Side-chain swaps in a minibinder for a Bacillota glyoxalase-superfamily protein

Our starting design is a helical minibinder of 71 residues that sets its second and third helices against a Glyoxalase/Bleomycin resistance protein/Dioxygenase superfamily protein from Bacillota. All structures and effects on binding here are computed, with none tested by experiment.

Target sequence: MLFQRIDTVFVLVPHLETAKGWYTKVLELPVLFEDVTNNRIVLKLGETPLTLWKTDTTYESNRPPHFNFFSEDIETAHSHLRNKGVTVEAIETYDSMSSFVFYDPFGNKLEVCSF

Starting design: RRPPTPDERELLELAERVRRRATSPSDRRAREAVELAAFLVGERVNGLLDSEDSREAFEEVRDYFRAWLAQ

Along binder helix 2, R28, E32 and L36 cover a target patch formed by T87, Y103, P105 and F106. Binder E35 hydrogen-bonds to target W22, binder F39 and L40 lie against the target helix bearing T18, G21 and W22, and binder E43 forms a salt bridge with target K25. From helix 3, D53 sits near the like-charged target E17, while A57 and E60 meet target H15.

We compare each mutant with the incumbent, the best design so far. Swaps always name binder residues.

1. Problem: Is L40->F + E56->Q likely to harm binding? Solution: Yes, the predicted harm is large. In the incumbent, L40 rests against target T18 and E56 grazes target H15. The mutant cannot be placed reliably on the target. An aromatic ring may be too bulky beside T18, but neither swap is tested alone.

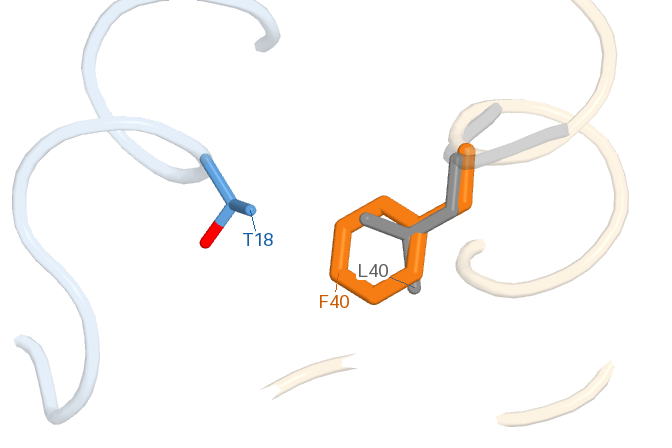
L40->F beside target T18, with the old side chain gray, the new one orange and the target's residues blue. These views use one predicted model apiece and draw its polar contacts as dashes; the discussion ignores those that don't recur across predictions.

2. Problem: Is complex formation favoured or disfavoured by E32->D + E56->L? Solution: Disfavoured, the model predicts, and no dependable bound arrangement emerges. E32 lies against target Y103 and P105, which the shorter aspartate may struggle to reach. The swap near target H15 could also contribute.

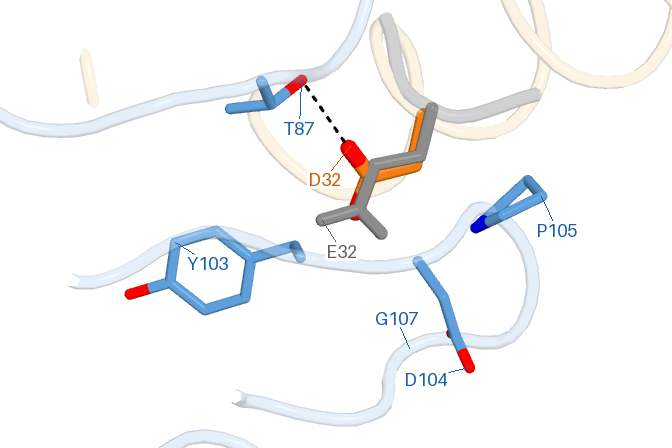
E32->D among target T87, Y103, D104, P105 and G107.

3. Problem: How is binding affected by L49->N? Solution: Very positively in the prediction, and this mutant becomes the incumbent. The loop leucine only brushes target E17, and asparagine brushes both E17 and T18. Elsewhere, binder E35, F39 and D53 gain contact with target G85, T18 and H15 respectively, and D53 escapes its like-charge encounter with E17. A small, neutral, polar residue may let the surrounding interface settle.

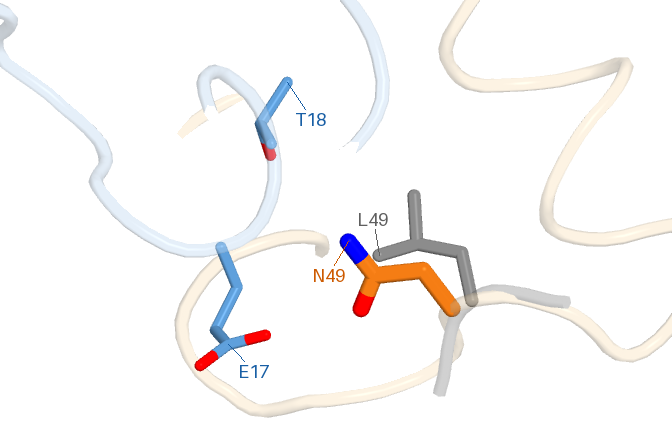
L49->N near target E17 and T18.

4. Problem: Weaker or stronger, the binder with E32->L + E35->Q? Solution: Stronger, as computed, and both swaps carry forward. Leucine keeps the contacts with target Y103 and P105, whose rings plausibly prefer a nonpolar neighbour. Position 35 trades its hydrogen bond to target W22 for bonds to target T87 and the G85 backbone; an amide can donate such bonds as well as accept them. Either swap could supply the gain.

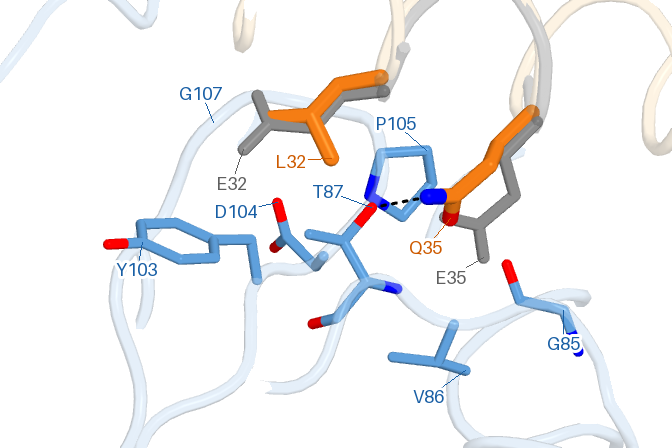
E32->L + E35->Q with target G85, T87, Y103 and P105.

5. Problem: What is the binding verdict on E60->L? Solution: Unfavourable, with much weaker predicted binding. Binder E60 hydrogen-bonds to target H15, which a leucine side chain cannot do. The mutant finds no convincing placement, suggesting that this bond helps anchor helix 3.

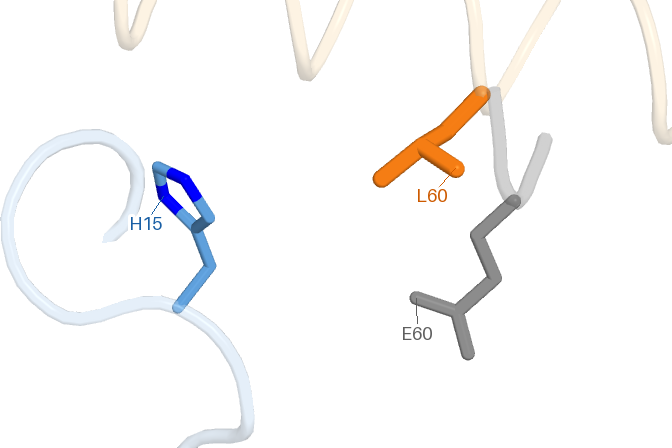
E60->L beside target H15.

6. Problem: Does Q35->L + S54->T weaken or strengthen the binder's grip? Solution: It greatly weakens the modelled grip. Leucine gives up the hydrogen bonds to target G85 and T87 and merely skims them. Position 54 stays in faint contact with target T18, but neighbouring D53 loses its hold on target H15 and the backbone of L16 and E17. Both binder helices lose contacts, so either swap may be responsible.

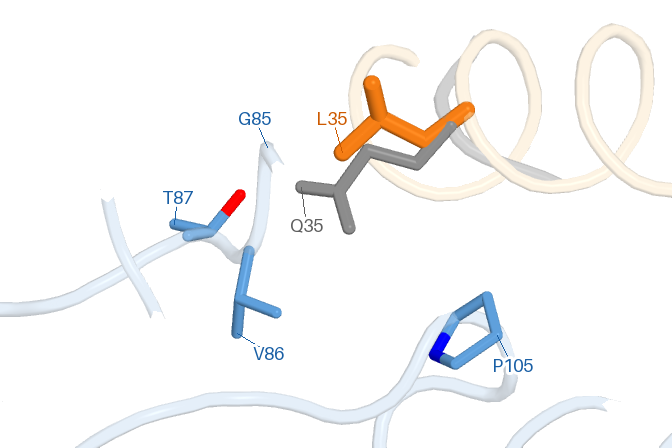
Q35->L with target G85, V86, T87 and P105.

7. Problem: Is Q35->D + L40->S likely to hurt binding? Solution: Yes, it is predicted to. Aspartate keeps a hydrogen bond to target T87 but loses the one to G85, and serine retains little of leucine's contact with target T18. Shorter side chains seem to fall short here, although binder L32 gains contact with T87.

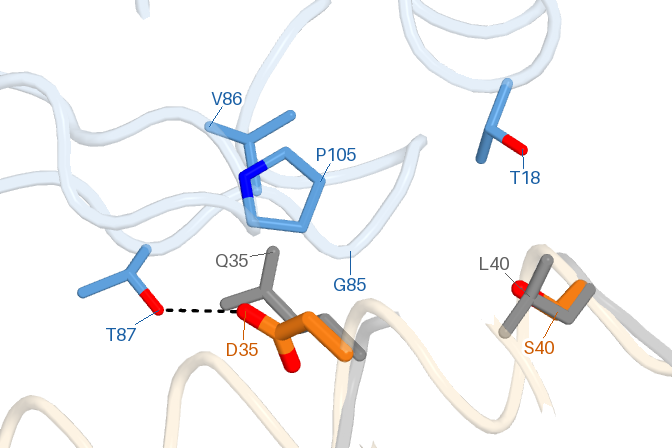
Q35->D + L40->S with target T18, G85, T87 and P105.

8. Problem: Does S51->R + E60->L favour or disfavour the complex? Solution: It heavily disfavours it in the model, leaving the binder's position uncertain. Loop residue S51 only grazes target E17, whereas E60 bonds to target H15. E60->L already does large damage alone, so we learn only that arginine fails to rescue it.

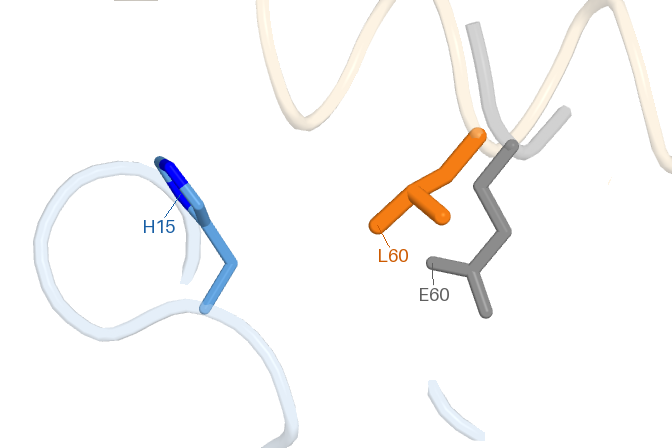
E60->L facing target H15.

9. Problem: How does binding respond to R28->H + R29->M? Solution: Very negatively, by prediction. Histidine lies against target Y103 as arginine does, and methionine reaches target G107 where R29 has no lasting partner. These contacts do not explain the drop. Notice that an added contact need not improve a design.

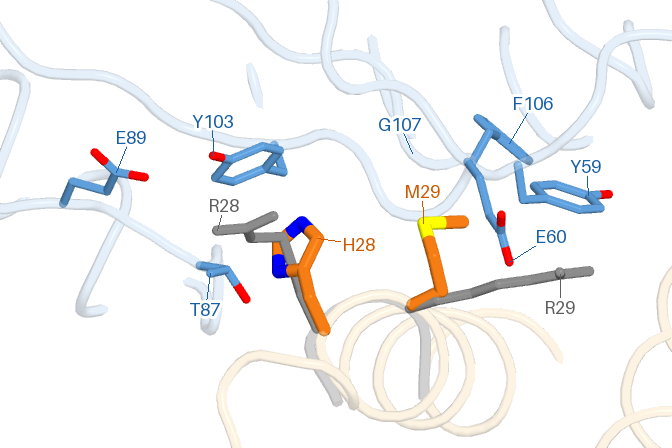
R28->H + R29->M with target T87, E89, Y103, F106 and G107.

10. Problem: Weaker or stronger with L48->Y + N49->E? Solution: Weaker, as modelled. The binder loop loses its light touches, from position 48 to target K25 and from 49 to target E17 and T18. Binder L40 also leaves T18, while Q35 shifts its backbone bond from target G85 to T87. Repulsion between the new glutamate and E17 is one possible cause.

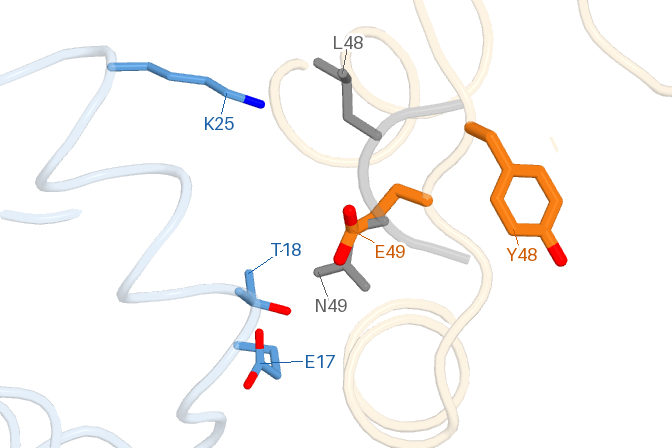
L48->Y + N49->E near target E17, T18 and K25.

11. Problem: What is the verdict on R28->V + A57->Q? Solution: Unfavourable, with far weaker binding expected and no trustworthy bound structure. R28 leans on target Y103, and A57 sits against target H15. Glutamine may crowd a space that suits alanine, though valine, a poor helix former, could share the blame.

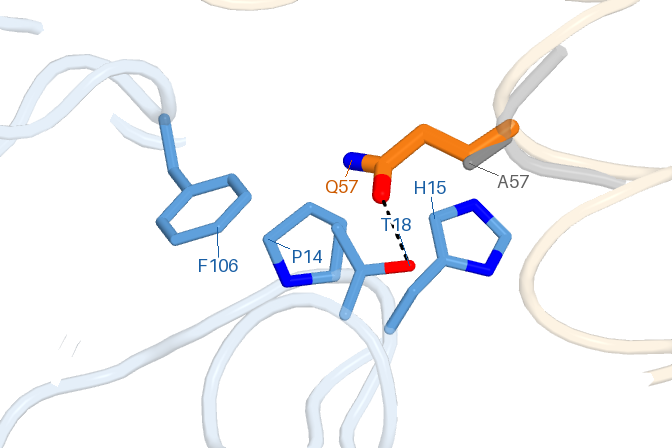
A57->Q among target P14, H15, T18 and F106.

12. Problem: Does F39->M loosen or tighten the grip? Solution: It sharply loosens the predicted grip. The F39 ring spreads over target T18, G21 and W22, where glycine's lack of a side chain leaves room. With methionine the model cannot seat the binder with any certainty, suggesting that a flexible chain is a poor substitute for a flat ring.

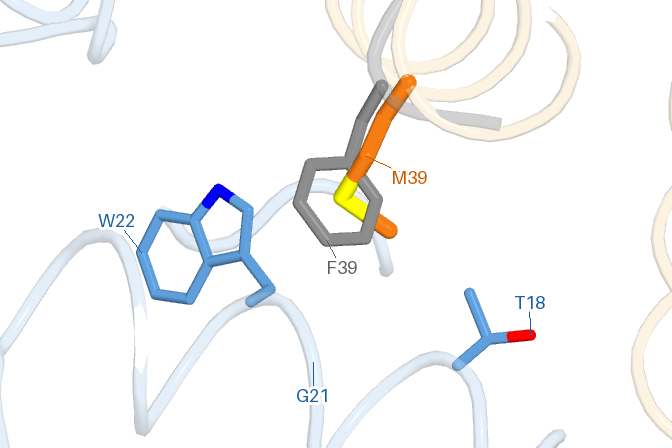
F39->M against target T18, G21 and W22.

13. Problem: Is N49->E alone likely to be harmful? Solution: Yes, binding is expected to weaken. Glutamate loses touch with target E17 and T18, and binder L40 again parts from T18, despite contacts gained elsewhere. This echoes mutant 10 and supports the inference that a negative charge here is unwelcome beside E17.

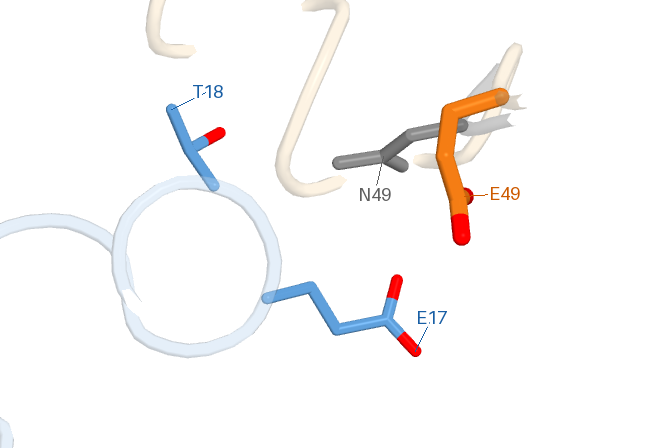
N49->E near target E17 and T18.

14. Problem: Is complex formation favoured or disfavoured by R28->L + L48->F? Solution: Favoured, the model predicts, and this mutant becomes the incumbent. Leucine keeps the contact with target Y103, and phenylalanine rests against target K25, which L48 hardly reaches. Binder L32 gains target T87, while Q35 gains target P105 and moves its backbone bond from G85 to T87. Nonpolar groups may suit tyrosine's ring and lysine's carbon chain, but neither swap is isolated.

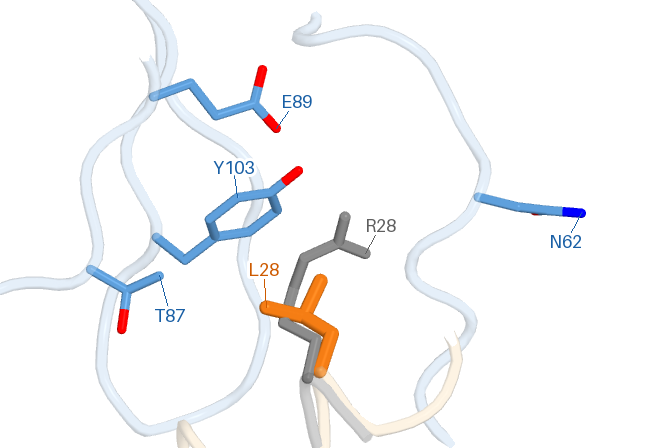
R28->L with target N62, T87, E89 and Y103.

15. Problem: How is binding affected by Q35->M + F39->W? Solution: Negatively, in the computation. Methionine touches target V86, D104 and P105 but forfeits the hydrogen bonds to T87. Tryptophan leaves target T18 and extends to K25 and V26, while binder E43 and F48 stop resting against K25. Lost polar bonds, a ring that displaces its neighbours, or both could account for this.

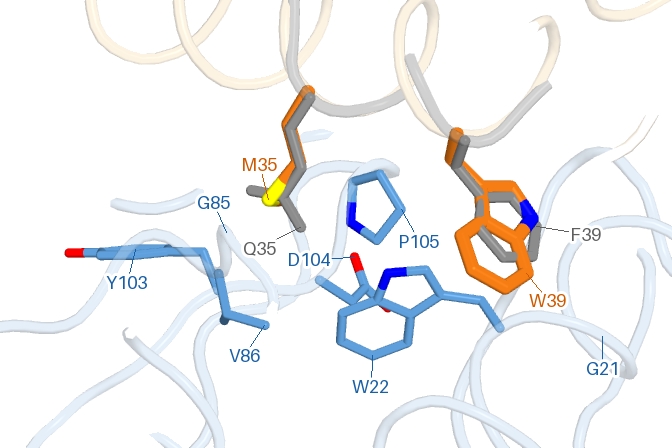
Q35->M + F39->W with target G21, W22, V86, D104 and P105.

16. Problem: Weaker or stronger, the binder with F39->Y? Solution: Weaker, by prediction. Tyrosine stays against target T18 and W22 and adds hydrogen bonds to the backbone of G21 and W22, but binder L32 loses target P105. Burying a hydroxyl may cost more than those bonds repay.

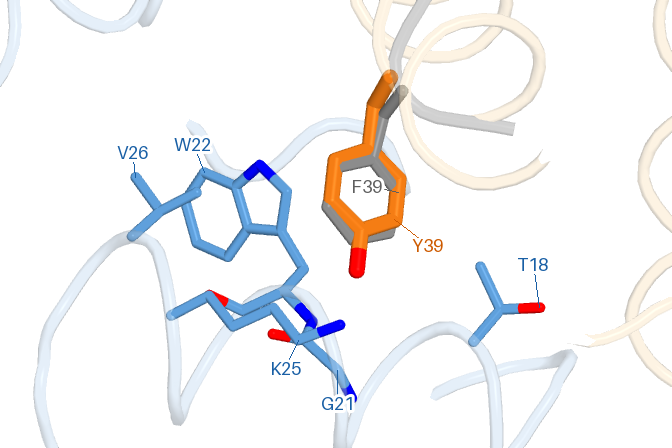
F39->Y with target T18, G21, W22, K25 and V26.

The best of this ranked series is mutant 14, which carries R28->L + E32->L + E35->Q + L48->F + L49->N. Its interface is modelled with confidence, and its predicted binding is far better than the start's.

Final design: RRPPTPDERELLELAERVRRRATSPSDLRARLAVQLAAFLVGERVNGFNDSEDSREAFEEVRDYFRAWLAQ

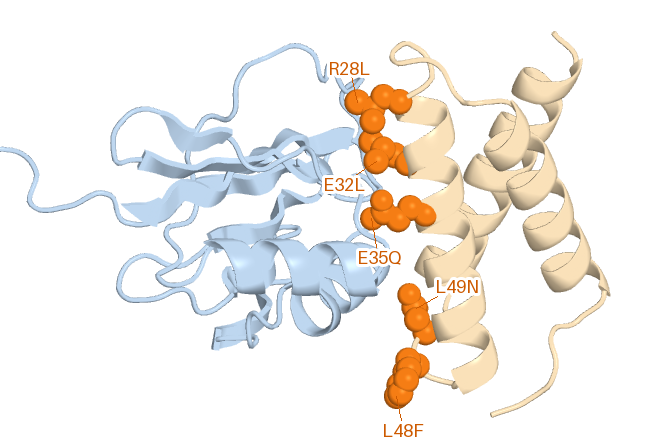
The whole final complex, with the target pale blue, the binder pale orange and side chains that differ from the start as orange spheres.

So what does this target want? On binder helix 2, the predictions favour leucines at 28, 32 and 36 over the target's Y103, P105 and F106 patch, and glutamine at 35 bonding to target T87. They favour phenylalanine at 39 across target T18, G21 and W22, with leucine at 40 beside T18. Binder E43 and F48 meet target K25 with a charge and a ring. In the loop, neutral N49 ends up hydrogen-bonded to target T18. On helix 3, D53 bonds to target L16 and T18, while small A57 and polar E60 hold target H15.

The evidence is cleanest at binder positions 39, 49 and 60, where swaps stand alone. There the predictions argue against methionine or tyrosine at 39, leucine or glutamate at 49, and leucine at 60. More tentatively, the paired swaps warn against removing the amide at 35, changing size at 40 or adding bulk at 57.